# Tuning a nanobody against a Methylococcales monooxygenase

The target was antibiotic biosynthesis monooxygenase from Methylococcales.

Target sequence: MIELHLVLRVPANKTRTMVDALQVLAKSARSVPGCIAVEVYKTVGVPRYICYDEIWESETMLRKMIASSHFSQLASLMELSSEPPDCEFRFISQTCGLDFAERVRGCATD

Starting nanobody, numbered sequentially along the chain: ELQLVESGGGLVQAGGSLTVSCAASGDISGIIQMGWSRQAPGKERELVAEINALGITSYADTVKGRFTISRDNAKNTLYLQMNSLKPEDTAMYYCAARYFSARSRKYDHWGQGTQVTVSG

The two are predicted to dock like this:
């Protein structure tokens, strides 16, 4: 499972345009085979950043997305960032829920 | 291999209108920006208009309000609609494109150009 994690920094007067564009891309990406989830959100606080996550089921499907016009549109949005954007591809072998925390705490003395 | 072929240039009178076209073929899905540049004799090449993969446009001050860039994705064709043409718009008009690069935003694919001549 691979996550594309994107953090964009834009002037306040461009934030609505950027969010609207990302929401269009998110809707489009959710319909592509191999896309598990897409989220658009803002950080709380100052400065406020725009975040965009796509979760892909396999590297094969991620590579197809990167070769597609969808990624060309994401790249165009990244170029609108007022500072160099953060872009990460996170290869996730495993996710665990609260049961992981319970196992760590288990029969702990405290 | 990306190929760019311009057409639609010609002779037009001052105050007239003309549309130039650029047909793109080959690996077009990776293009993140296209544009029009022009070069008049004895002058340096000037970027006139750009459009990115999202459809966001940018214009040189010398053509704002007179020129419109657009793209027909079904035909893979870039257009430059030129209105209120002036003799100083006389130039060879070149279509340009670039792919995503982490290192460079320079145009690296160019067409052969189409001549626009404004008389009067």

Every structure and binding outcome here was predicted from a computer model of the interface, and none was measured.

## CDR1, CDR2 and the helix at target Ser76

The first trial gave the nanobody leucine in place of Asn52 and methionine in place of Ile56. The result was expected to be a much weaker binder than the starting design, which remained the template for further mutations. In CDR2, Asn52 had rested against target Ser76 and Ile56 had grazed target Leu80, but the double mutant could not be placed reliably on the target. Neither mutation could be blamed individually.

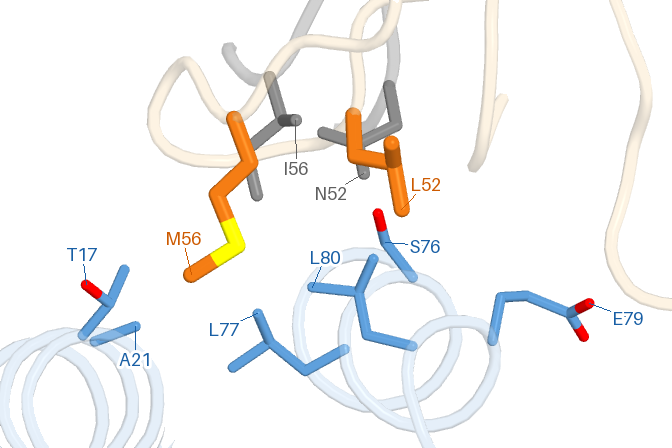
Leucine in place of Asn52 and methionine in place of Ile56, with old side chains gray, new ones orange, and target residues including Ser76 and Leu80 blue. Dashes in these pictures mark polar contacts in a single prediction; the description keeps to bonds found in a majority of the models.

Next came lysine in place of Ile32, in CDR1, and again a much weaker binder was expected. The isoleucine had leaned on target Ser72 and made a backbone hydrogen bond to target Ser76. With lysine, no dependable binding position emerged, perhaps because a charged group is costly to bury against the helix.

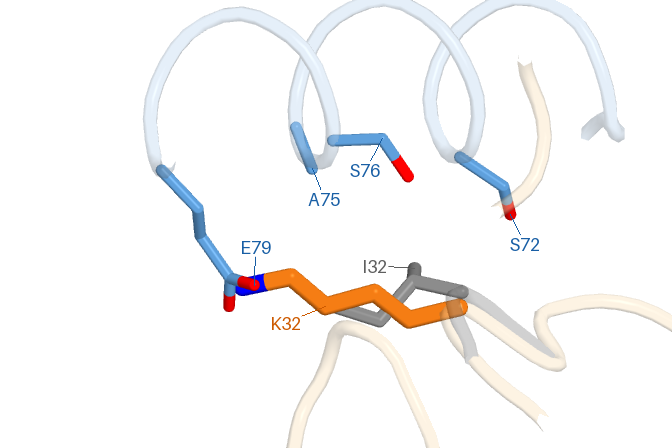
Lysine in place of Ile32, overlaid on the template's pose beside target Ser72, Ala75, Ser76 and Glu79.

Histidine in place of Ala53, in CDR2, was also expected to make a far weaker binder. Alanine had fitted against target Ser72 and Gln73, with a backbone hydrogen bond to target Ser76. The histidine variant had no convincing fit, suggesting that a ring was too large for a space occupied by a methyl group.

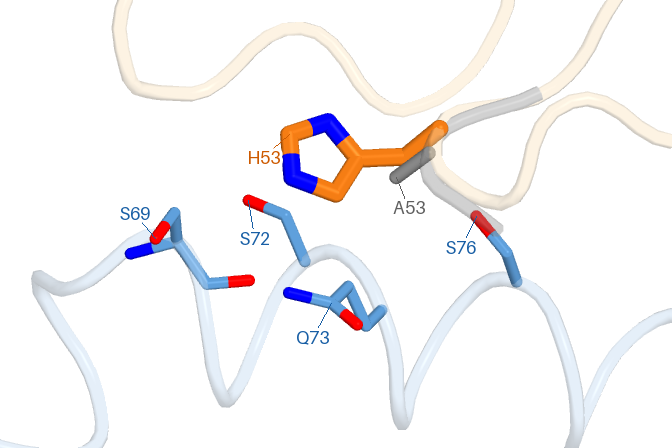
Histidine in place of Ala53, with target Ser69, Ser72, Gln73 and Ser76.

## CDR3 and target Glu79

With lysine in place of Arg105, the nanobody was expected to bind about as well as before. Arginine had lain against target Glu79, forming a salt bridge with its side chain and a hydrogen bond with its backbone. Lysine kept only the packing, though its positive charge may still have suited the acidic neighbor. The template retained arginine.

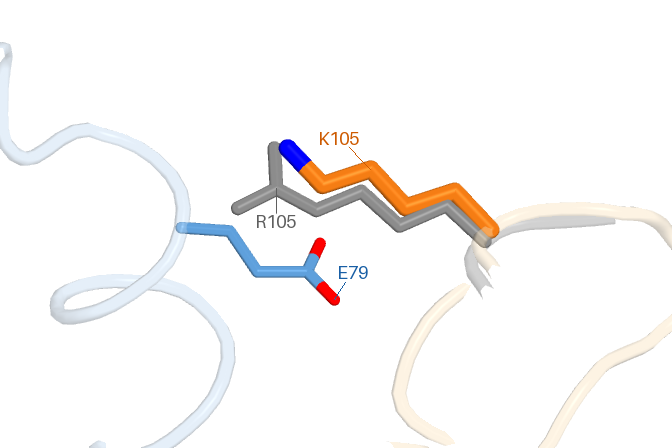
Lysine in place of Arg105, beside target Glu79.

Further along CDR3, tyrosine in place of Asp108 was expected to give a weaker binder and was dropped. Neither residue touched the target consistently, so the contacts did not explain the loss.

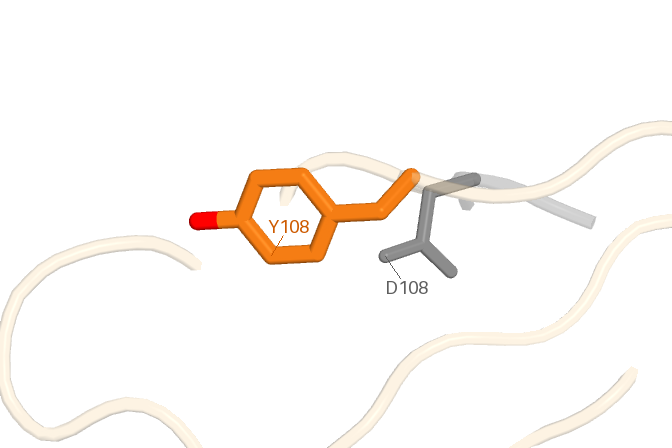
Tyrosine in place of Asp108, with no target residue near enough to show.

## CDR2 and the target's helical surface

The next trial put methionine in place of Leu54, and this design was expected to be a stronger binder. Leucine had touched target Gln73, Ser76 and Leu77, all on one helix. Methionine kept target Gln73 and Leu77 and reached Ala21 and Leu25 on a second target helix. Its longer, flexible side chain probably suited this hydrophobic patch, even though binder Ile32 and Ala53 lost their backbone hydrogen bonds to target Ser76. The Met54 design became the template.

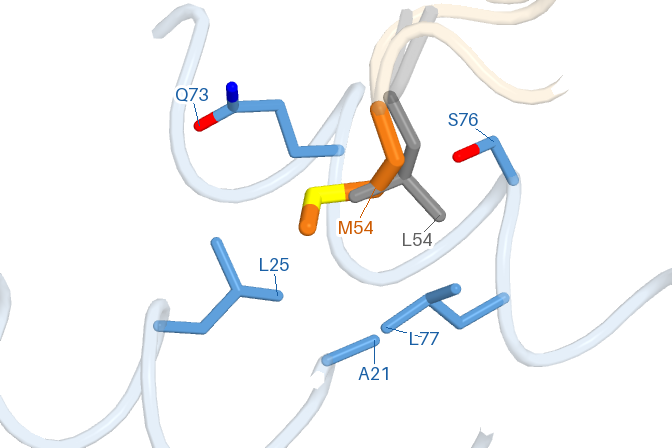
Methionine in place of Leu54, among target Ala21, Leu25, Gln73, Ser76 and Leu77.

## The loops around target Ser72, Ser76 and Glu79

Valine in place of Gln33, in CDR1, left the expected binding essentially unchanged. Both side chains only brushed target Glu79, so there seemed little to gain or lose in this setting. Glutamine stayed in the template.

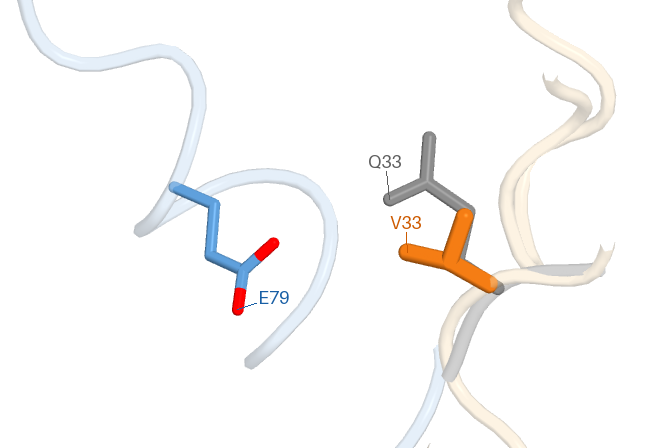
Valine in place of Gln33, near target Glu79.

Tyrosine in place of Arg105 produced what was expected to be a much weaker binder. The template's arginine had pressed against target Glu79 and hydrogen-bonded to its backbone, whereas the variant had no reliable placement. Since lysine had been tolerated earlier, the position seemed to need positive charge, flexibility or both.

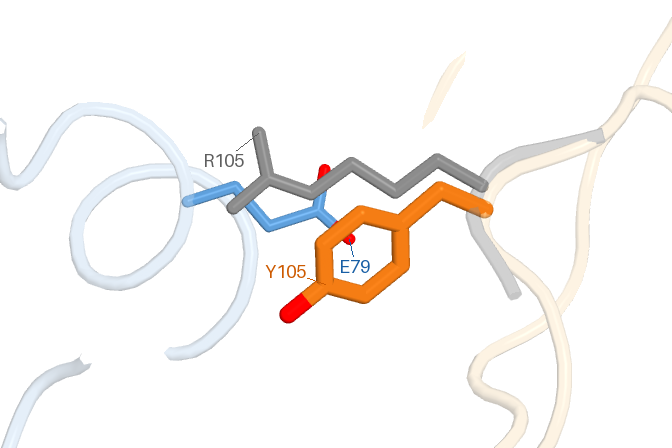
Tyrosine in place of Arg105, overlaid on the template's pose next to target Glu79.

Back in CDR1, asparagine in place of Ile31 was likewise expected to make a far weaker binder. Isoleucine had only skimmed target Ser72, and asparagine made no lasting contact. So small a change hardly explained the drop, although the isoleucine may have helped hold the loop in shape.

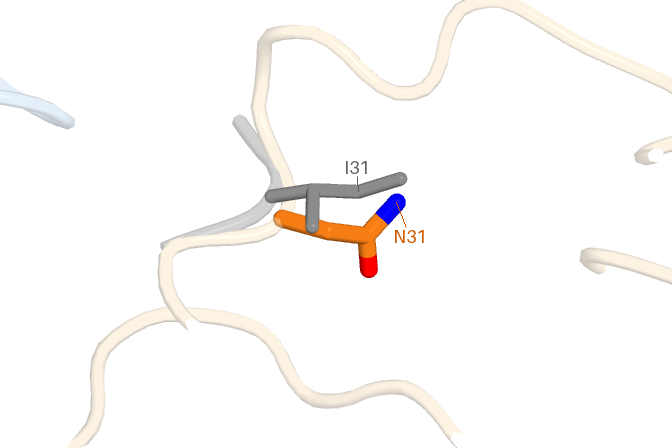
Asparagine in place of Ile31, with no target residue close enough to draw.

For serine in place of Asn52, the expectation was a weaker binder. Asparagine had sat against target Ser76, which serine scarcely reached. Shortening this CDR2 side chain probably left a gap in the interface.

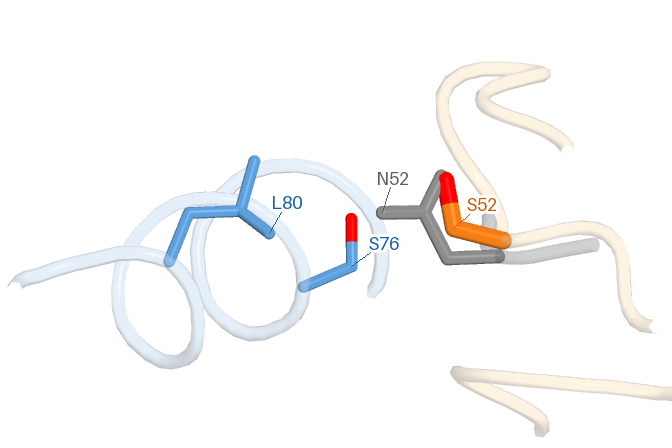
Serine in place of Asn52, with target Ser76 and Leu80.

## CDR3 at target Ala75

A variant with threonine in place of Phe100 was expected to be a much weaker binder. The phenyl ring had covered target Ala75, while threonine found no steady partner. Alanine offers a low, nonpolar spot on a helix, and covering it apparently required a large side chain.

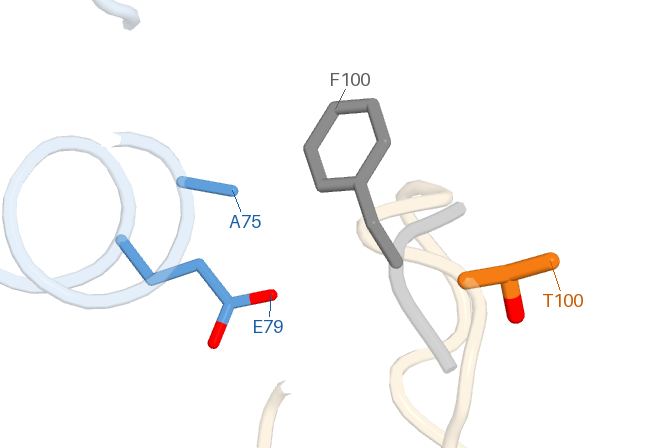
Threonine in place of Phe100, with target Ala75 and Glu79.

Tyrosine in place of Phe100 was expected to be a weaker binder too, though less severely so. Its ring stayed on target Ala75 and also met target Met78 and Glu79, so touching more residues did not help. One possible cost was moving the hydroxyl out of water without a hydrogen bond to the target. The template kept Phe100.

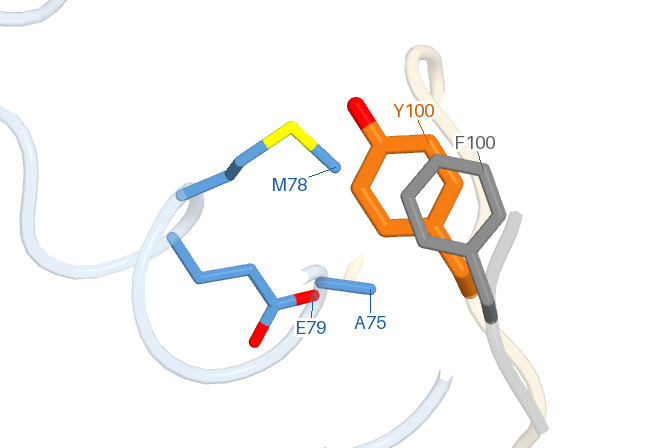
Tyrosine in place of Phe100, with target Ala75, Met78 and Glu79.

## Along the target helix from Ser72 to Leu80

One trial combined arginine in place of Gly30, in CDR1, with tyrosine in place of Arg98, in CDR3. Together they were expected to yield a weaker binder. Binder position 30 stayed in only glancing contact with target Ser72, while Tyr98 exchanged a salt bridge to target Glu79 for a hydrogen bond and packing. Losing the charge pair was a plausible cause, but so was losing glycine's backbone freedom.

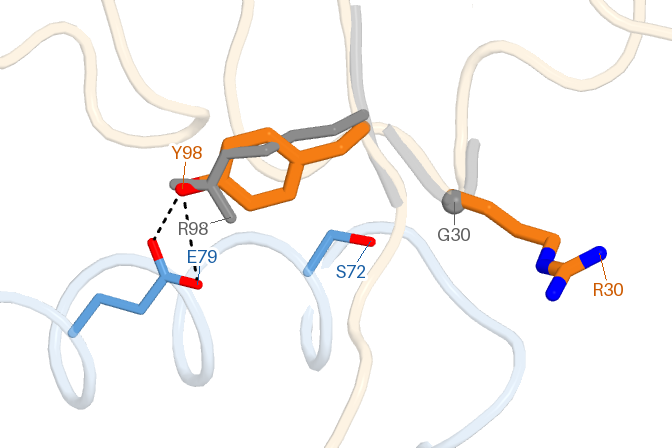
Arginine in place of Gly30 and tyrosine in place of Arg98, with target Ser72 and Glu79.

With asparagine in place of Ala53, a much weaker binder was expected. Alanine had nestled against target Ser72 and Gln73, with a backbone hydrogen bond to the latter. Asparagine still touched target Gln73 and hydrogen-bonded to target Ser76 and the backbone of target Ser72. Elsewhere, binder Ile56 gained contact with target Leu80, and binder Ser29 lost its backbone hydrogen bond to target Ser72. As with histidine, the extra bulk may have displaced the loops at a cost that new bonds could not repay.

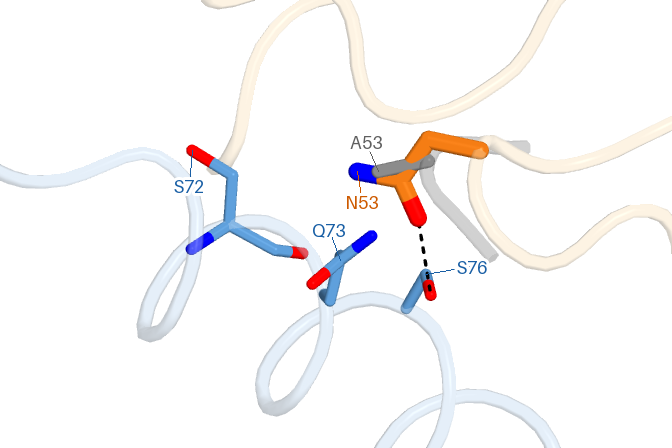
Asparagine in place of Ala53, with target Ser72, Gln73 and Ser76.

Pairing leucine in place of Met54 with phenylalanine in place of Arg105 was expected to make a far weaker binder. Met54 had spanned two target helices and Arg105 had held target Glu79, but the variant lacked a trustworthy binding position. Leucine had supported a defined interface in the starting design, so suspicion fell mainly on the ring at binder position 105, although this trial did not separate the two.

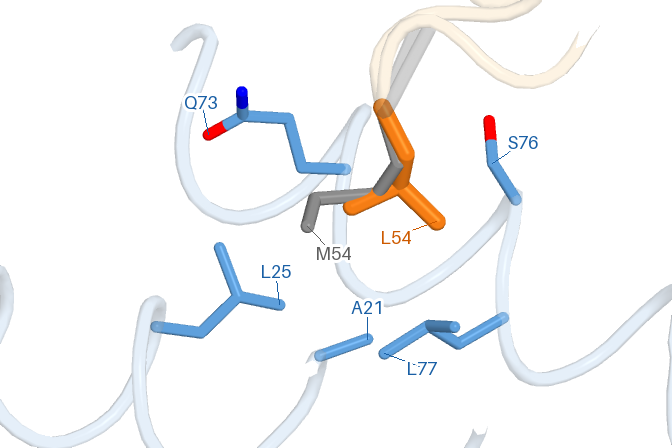
Leucine in place of Met54, among target Ala21, Leu25, Gln73, Ser76 and Leu77.

Threonine in place of Ile32 led to a predicted weaker binder. In this template the isoleucine lay across target Ala75, Ser76 and Glu79, whereas threonine met only target Ser72. Taken with the lysine trial, this suggested a need for a sizeable hydrophobic side chain.

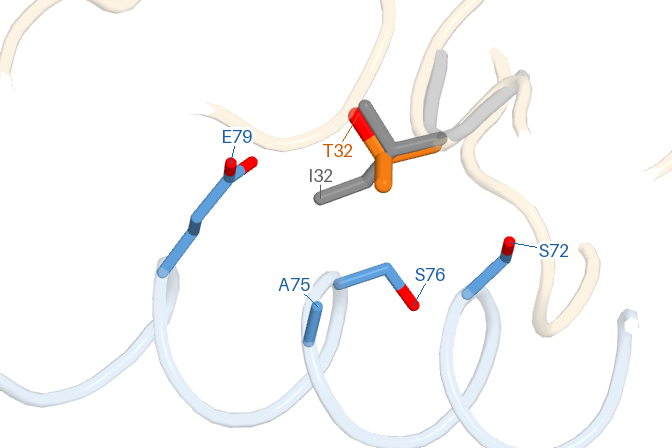
Threonine in place of Ile32, with target Ser72, Ala75, Ser76 and Glu79.

Another trial joined tyrosine in place of Asn52 with lysine in place of Arg98. The combination was expected to be a stronger binder and became the template. Where asparagine had touched target Ser76, tyrosine lay against target Glu79 and Leu80. Lys98 preserved the salt bridge to target Glu79 and added packing against it.

Neighboring contacts changed as well. Binder Ile32 and Ala53 regained their backbone hydrogen bonds to target Ser76, and binder Gln33 settled against target Glu79. Meanwhile, target Ser72 lost its hydrogen bond with binder Ser29 and its packing with binder Ala53, and binder Met54 left target Gln73. The nanobody seemed to lean toward the Glu79 end of the target helix, but neither mutation could take the credit alone.

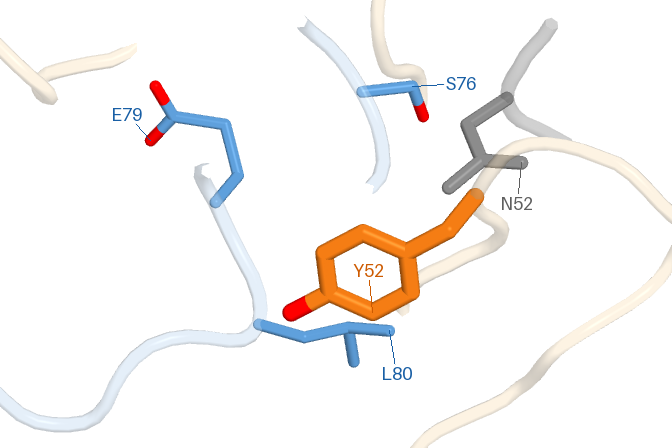
Tyrosine in place of Asn52, with target Ser76, Glu79 and Leu80.

Valine in place of Gln33 was then tried on this template, and the resulting design, expected to be a stronger binder, was kept. Both glutamine and valine sat against target Glu79, so the contacts alone did not explain the gain. The same mutation had been neutral when the position hardly reached the target. A compact, nonpolar side chain may have become useful only in the closer fit that came with binder Tyr52 and Lys98.

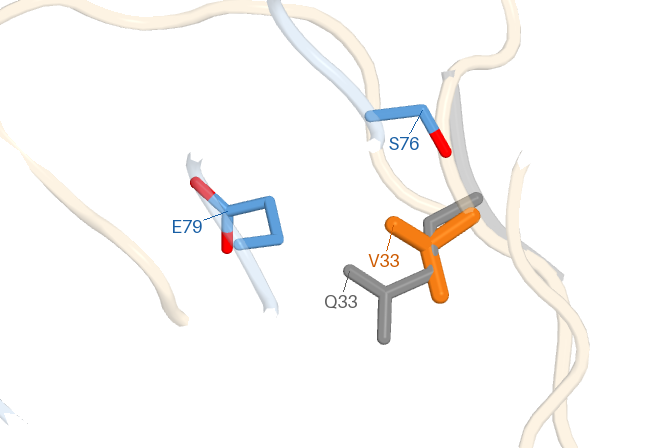
Valine in place of Gln33, with target Ser76 and Glu79.

## The interface as a whole

The best design carried valine in place of Gln33, tyrosine in place of Asn52, methionine in place of Leu54 and lysine in place of Arg98. It was expected to be a much stronger binder than the starting nanobody, and its interface was modeled with confidence.

Best design: ELQLVESGGGLVQAGGSLTVSCAASGDISGIIVMGWSRQAPGKERELVAEIYAMGITSYADTVKGRFTISRDNAKNTLYLQMNSLKPEDTAMYYCAAKYFSARSRKYDHWGQGTQVTVSG

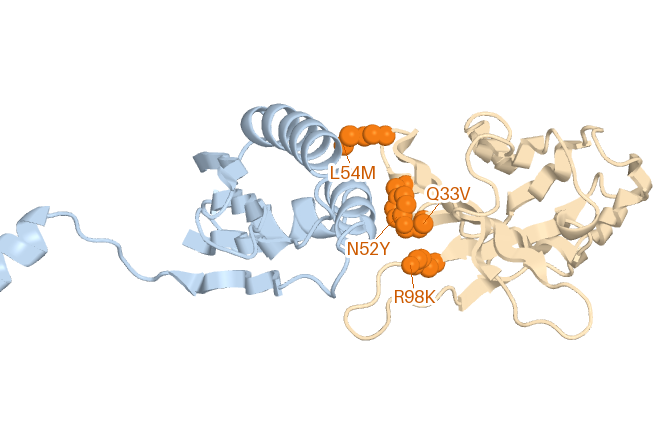
The whole final complex, with the target pale blue, the nanobody pale orange and the side chains that differ from the start as orange spheres.

The predictions favored a binder that covered the target helix from Phe71 to Leu80 and surrounded its Glu79 with both positive charge and packing. Binder Lys98 and Arg105 supplied the salt bridges, while Ile32, Val33 and Tyr52 enclosed the glutamate. In the best design, binder Arg105 also hydrogen-bonded to the backbone of target Met78, Glu79, Ser81 and Glu83, and rested on target Pro84.

Elsewhere, the predictions favored nonpolar side chains matched to the available space. Binder position 54 did best with a flexible methionine, which ended up against target Ala21, Val24 and Leu25, and position 100 with a plain phenyl ring over target Phe71 and Ala75. The binder's bulky Ile32 and small Ala53 made backbone hydrogen bonds to target Ser76, and its Ile56, never mutated alone, covered target Thr17 and Leu80.

The changes to avoid in the binder, by these predictions, were larger residues at 53, polar or charged ones at 32, a shorter one at 52, hydroxyl-bearing ones at 100 and uncharged rings at 105. Binder Ile31 and Asp108 also appeared worth keeping, despite having little or no contact with the target.